# Mutating a minibinder against a Bacteroidota DUF4262 protein

The target was a DUF4262 domain-containing protein from Bacteroidota.

Target sequence: MNFFYFDDPERKLDAWSRDMMDKHGWYVHFVPNDDNFPNHINYHTHGLPESFGHPDLQICFPLSTEVAHQILSCIIDQIKNGEHFEPNRRYEKKVGNNLSVEFIEAIEYNRKLLRVVFPNKDGNYEGEVFSAQFEYTGI

Starting binder: MSKFSFFLEYNDKLFAVTIDKDTYTLRIEYIDDDDDDWEREVKIKKGNFQKSLLKLLKEFINR

All structures and binding changes here were predicted by computer, not measured in the lab.

## 1. Binder Glu9 and Leu54

This mutant changed glutamate 9 to leucine and leucine 54 to serine. Glu9, in the first strand, hydrogen-bonded to target His29 and paired backbones with Phe30; helical Leu54 touched target Phe37.

It ranked far worse, with no reliable binding pose. Losing a polar partner for His29 or weakening the helix's hydrophobic packing could be responsible.

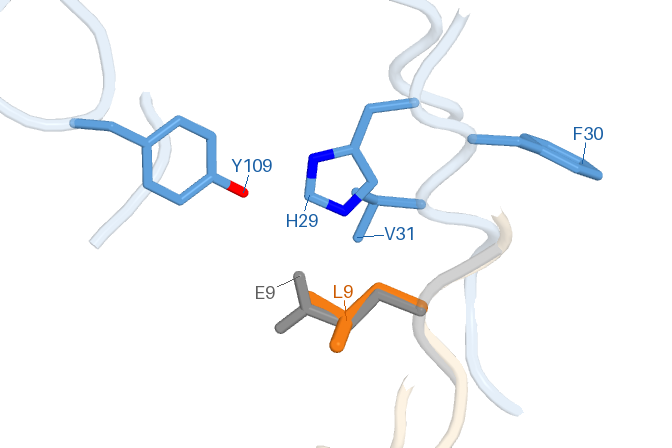
Glutamate 9 to leucine, overlaid on the parent's pose near target His29 and Phe30, with the old side chain gray, the new one orange and the target blue. The close-ups each come from a single predicted structure, whose polar contacts are dashed; some don't hold up in repeat predictions, and the text doesn't count them.

## 2. Binder Lys21 and Asp37

Lysine 21 to histidine came with aspartate 37 to methionine. These loop residues formed salt bridges with target Glu66 and Lys12, respectively.

The predicted effect was strongly negative. No dependable pose emerged, plausibly because both charge pairs went at once.

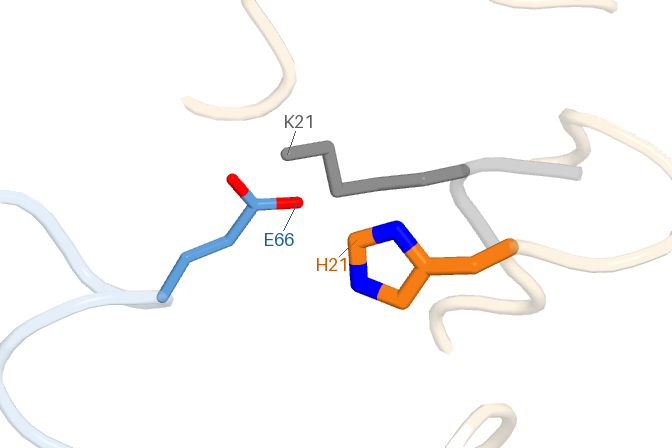
Lysine 21 to histidine, beside target Glu66.

## 3. Binder Phe4 and Ser5

The first strand received phenylalanine 4 to tyrosine and serine 5 to proline. Phe4 lay against target Thr65, Glu66 and His69, while Ser5 grazed Trp16, Met20 and His69.

The calculation disfavored the pair. Tyr4 exchanged target Thr65 for a hydrogen bond to Gln70, and Pro5 contacted Met20 and His69. Proline lacks a backbone NH and suits strands poorly, which may have outweighed those gains.

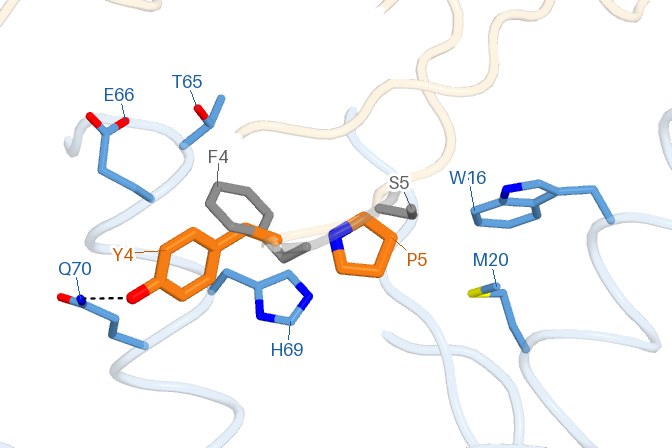
Phenylalanine 4 to tyrosine and serine 5 to proline, near target Met20, His69 and Gln70.

## 4. Binder Lys21 and Ile31

Next came lysine 21 to aspartate and isoleucine 31 to valine. Lys21 paired with target Glu66, and the loop residue Ile31 rested on target Lys12 and Leu13.

This mutant ranked worse. Val31 kept both contacts, but Asp21 put a negative charge beside target Glu66, making repulsion the likelier cause.

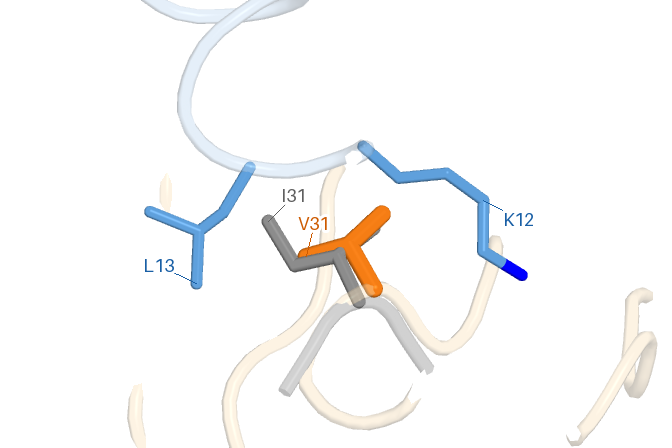
Isoleucine 31 to valine, with target Lys12 and Leu13.

## 5. Binder Ser5 and Asp34

Serine 5 to histidine accompanied aspartate 34 to glutamate. Ser5 made only glancing contact; Asp34, in a loop, touched target Arg11 and hydrogen-bonded to the Lys12 backbone.

The mutations were predicted to destabilize the complex. His5 met target Met20, and Glu34 kept the hydrogen bond while adding packing on Lys12, so the contacts did not explain the decline.

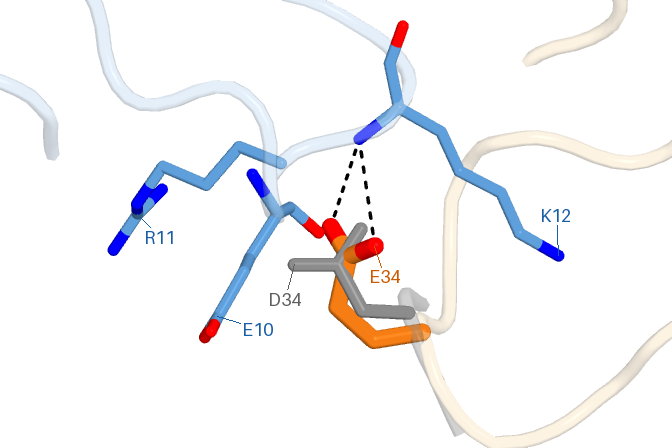
Aspartate 34 to glutamate, near target Arg11 and Lys12.

## 6. Binder Phe4 and Lys58

Here the mutations were phenylalanine 4 to glutamate and lysine 58 to glutamate. Phe4 covered target Thr65, Glu66 and His69, whereas helical Lys58 only brushed target Asp35.

The mutant ranked far worse and could not be placed reliably. Both new carboxylates probably faced acidic target residues, and an aromatic contact was gone too.

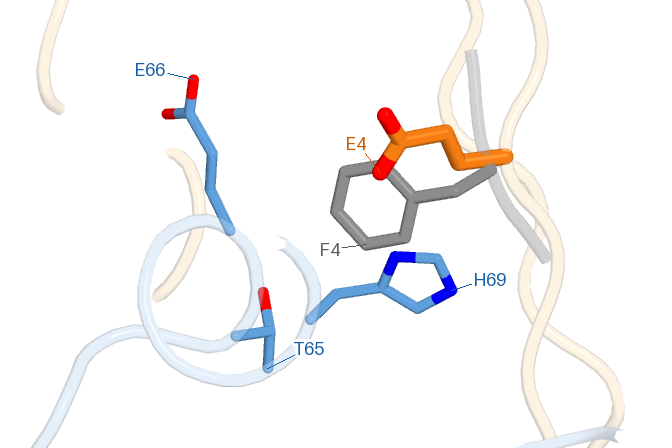
Phenylalanine 4 to glutamate, overlaid on the parent's pose near target Thr65, Glu66 and His69.

## 7. Binder Glu9 and Leu54

Glutamate 9 to aspartate was combined with leucine 54 to methionine. The old residues hydrogen-bonded to target His29 and touched target Phe37, respectively.

The predicted effect was neutral, leaving the parent sequence in place. Asp9 kept its backbone pairing but lost the His29 hydrogen bond, and Met54 had no consistent target contact. Neither lost interaction appeared essential.

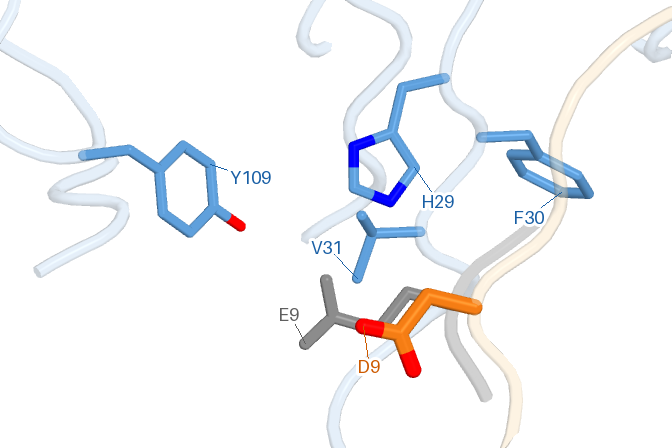
Glutamate 9 to aspartate, near target His29 and Phe30.

## 8. Binder Phe4 and Asp33

This mutant carried phenylalanine 4 to leucine and aspartate 33 to tyrosine. Phe4 contacted target Thr65, Glu66 and His69; the loop residue Asp33 skimmed target Lys12.

It was disfavored by the calculation. Leu4 no longer reached target Thr65, and Tyr33 found no lasting partner. Leucine may cover this surface less well than a flat ring.

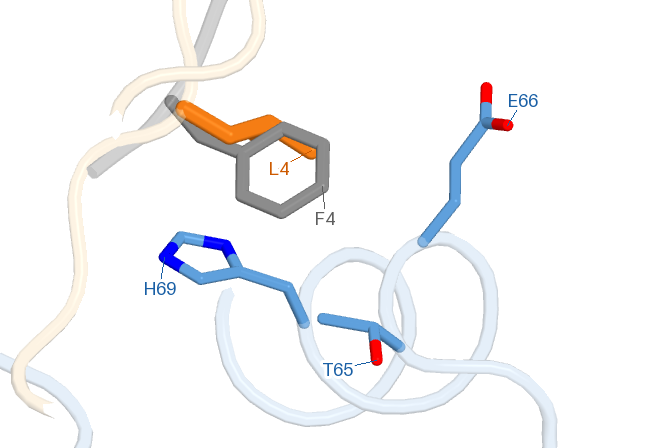
Phenylalanine 4 to leucine, with target Thr65, Glu66 and His69.

## 9. Binder Glu9

The only mutation was glutamate 9 to threonine, at the residue that hydrogen-bonded to target His29 and the Phe30 backbone.

The predicted effect was positive, and this became the parent sequence. Thr9 preserved both interactions. Its branched side chain favors strands, so it probably steadied the pairing while remaining polar enough for His29.

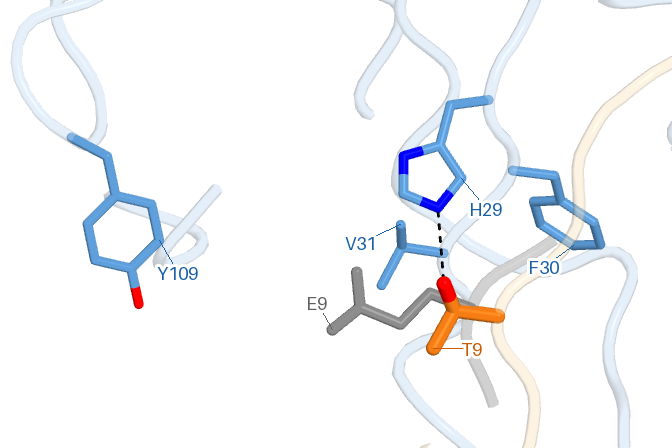
Glutamate 9 to threonine, near target His29 and Phe30.

## 10. Binder Met1 and Leu8

Methionine 1 to tyrosine was paired with leucine 8 to glycine. Terminal Met1 had no regular target contact, while Leu8, in the first strand, sat on target Phe30.

The calculation strongly disfavored this mutant. Tyr1 reached target His69 and Ser73, but Gly8 hardly met Phe30. Glycine likely removed hydrophobic packing and loosened the strand.

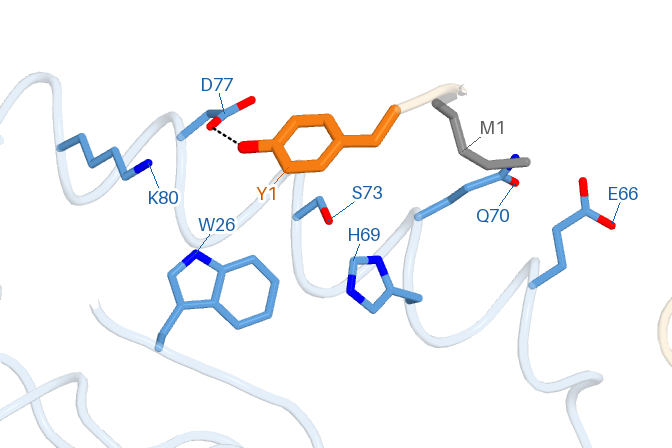
Methionine 1 to tyrosine, near target His69 and Ser73.

## 11. Binder Ser5 and Phe6

Serine 5 to histidine returned, alongside phenylalanine 6 to isoleucine. In the current parent, Ser5 touched target Met20, and Phe6 touched Val28, Phe30 and Thr65.

The ranking barely moved, so neither was kept. His5 stayed on target Met20, and Ile6 traded Phe30 for His69. This apparent tolerance of His5 hinted that Glu34 was the problem in mutant 5.

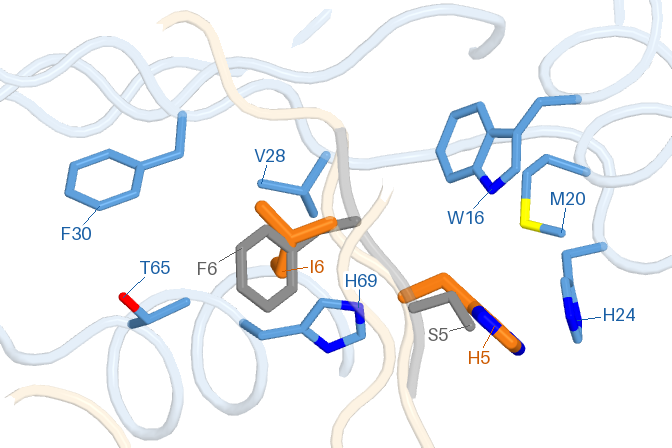
Phenylalanine 6 to isoleucine and serine 5 to histidine, near target Met20, Val28 and Phe30.

## 12. Binder Phe7 and Leu8

The mutations were phenylalanine 7 to leucine and leucine 8 to valine. Phe7 contacted target Leu13, Trp16 and His29 and paired backbones with Val28 and Phe30; Leu8 rested on Phe30.

Together they were predicted to stabilize the complex and joined the parent sequence. Those contacts survived, Leu7 added target Tyr27, and binder Tyr10 and Leu53 gained target Pro32 and Phe30, respectively. Smaller hydrophobic side chains may have allowed a closer fit, though neither was tested alone.

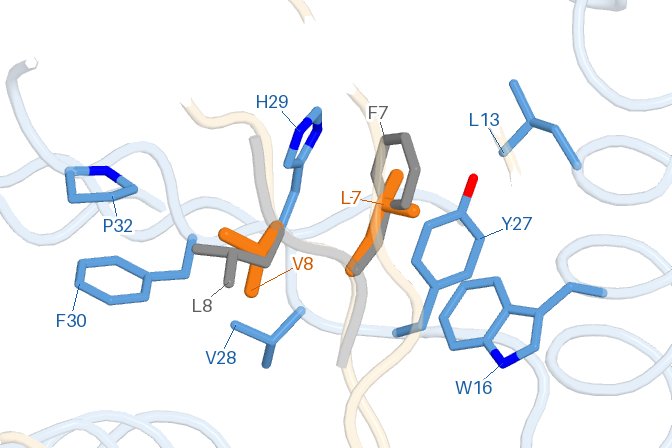
Phenylalanine 7 to leucine and leucine 8 to valine, near target Leu13, Trp16 and Phe30.

## 13. Binder Phe4 and Ile31

Phenylalanine 4 to leucine was now combined with isoleucine 31 to arginine. Phe4 touched target Glu66 and His69, and Ile31 touched Lys12 and Leu13.

The result ranked worse. Leu4 kept both contacts, but Arg31 lost target Leu13 and brought positive charge near Lys12. That seemed a poor match, although Leu4 could have contributed, as in mutant 8.

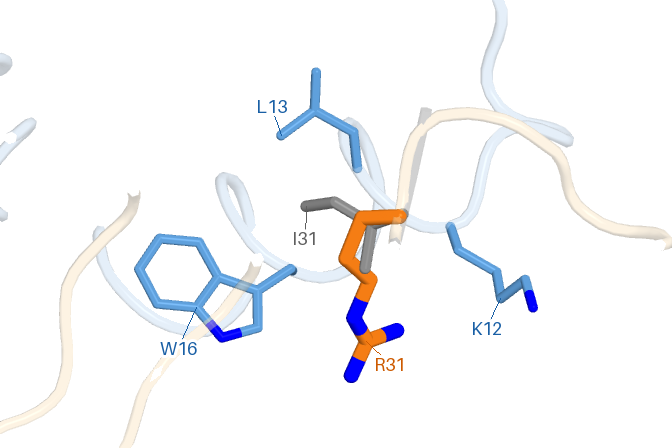
Isoleucine 31 to arginine, near target Lys12 and Leu13.

## 14. Binder Tyr30

Tyrosine 30 to serine altered a third-strand residue that scarcely reached target Lys12.

The predicted effect was negligible, and the parent stood. Ser30 made no persistent contact. Binder Asp34 and Asp36 lost hydrogen bonds to target Lys12 while Asp33 gained one, suggesting a compensating loop rearrangement.

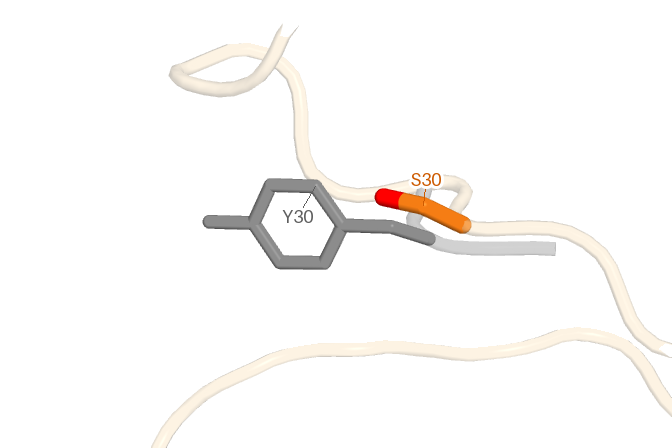
Tyrosine 30 to serine, with no target residue close enough to draw.

## 15. Binder Ala16

Alanine 16 to glutamate changed a second-strand residue lying against target Trp16.

The calculation showed no clear preference, so alanine stayed. Glu16 still touched the tryptophan, perhaps with its methylene groups while its charge faced solvent.

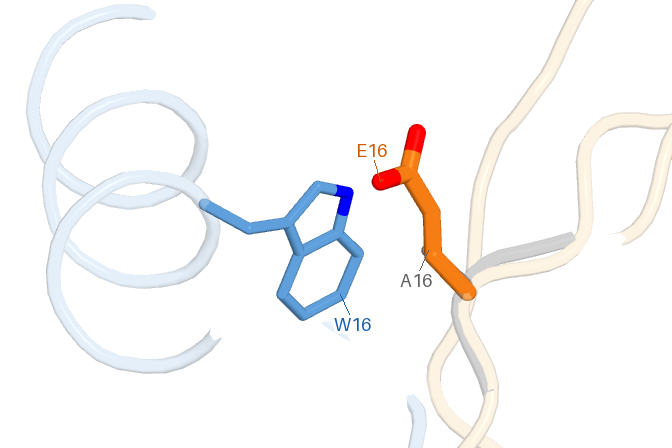
Alanine 16 to glutamate, beside target Trp16.

## 16. Binder Ile19 and Gln50

Isoleucine 19 to glutamine came with glutamine 50 to leucine. Ile19, in the second strand, had no consistent target contact. Helical Gln50 touched target Phe30 and Ser64 and hydrogen-bonded to Tyr43 and Thr65.

The calculation favored the pair, and both were kept. Gln19 now hydrogen-bonded to target Thr65, Leu50 retained only Phe30, and binder Leu54 gained target Pro32. Gln19 may have taken over the polar role, leaving a more hydrophobic partner for Phe30, but their contributions were not separated.

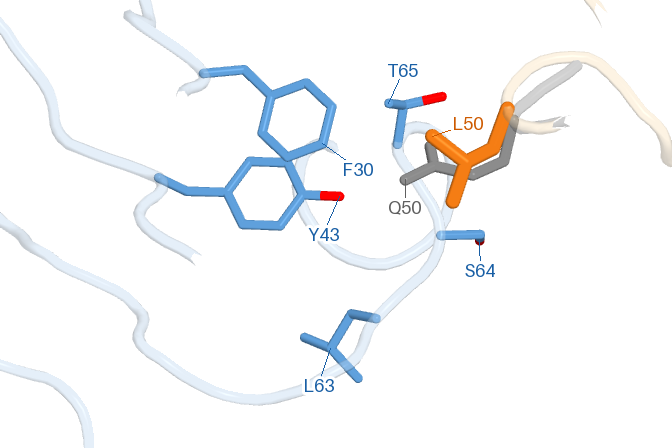
Glutamine 50 to leucine, near target Phe30, Tyr43 and Thr65.

## What the predictions favor

Mutant 16 was the best design. With Leu7, Val8, Thr9, Gln19 and Leu50, it ranked far better than the start and had a confidently predicted interface.

Final binder: MSKFSFLVTYNDKLFAVTQDKDTYTLRIEYIDDDDDDWEREVKIKKGNFLKSLLKLLKEFINR

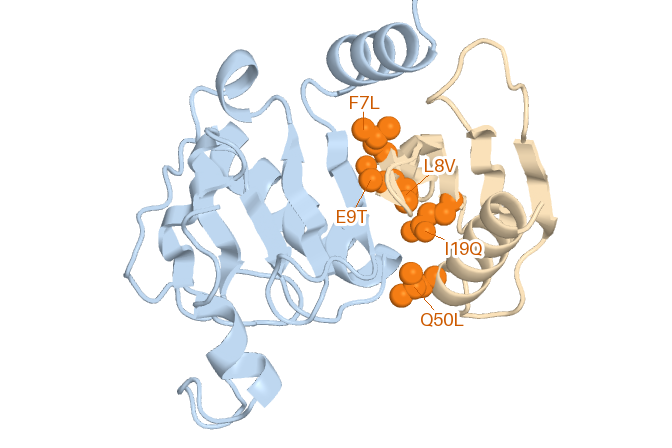
The final complex, with the target pale blue, the binder pale orange and mutated side chains as orange spheres.

The predictions favor a binder strand paired through positions 7 and 9 with the backbone of target Val28 and Phe30. They prefer leucine at 7 against target Leu13 and Trp16, threonine at 9 for His29, and hydrophobic residues at 6, 8, 50 and 53 around Phe30.

At the edges, they support binder Phe4 against target His69, Gln19 for Thr65, a hydrophobic residue at 31 for Leu13, and aspartates at 34 and 37 for Arg11 and Lys12. Judging from paired mutations, the things to avoid are glycine or proline in the first strand, replacing Phe4, negative charge near target Glu66, and positive charge near target Lys12.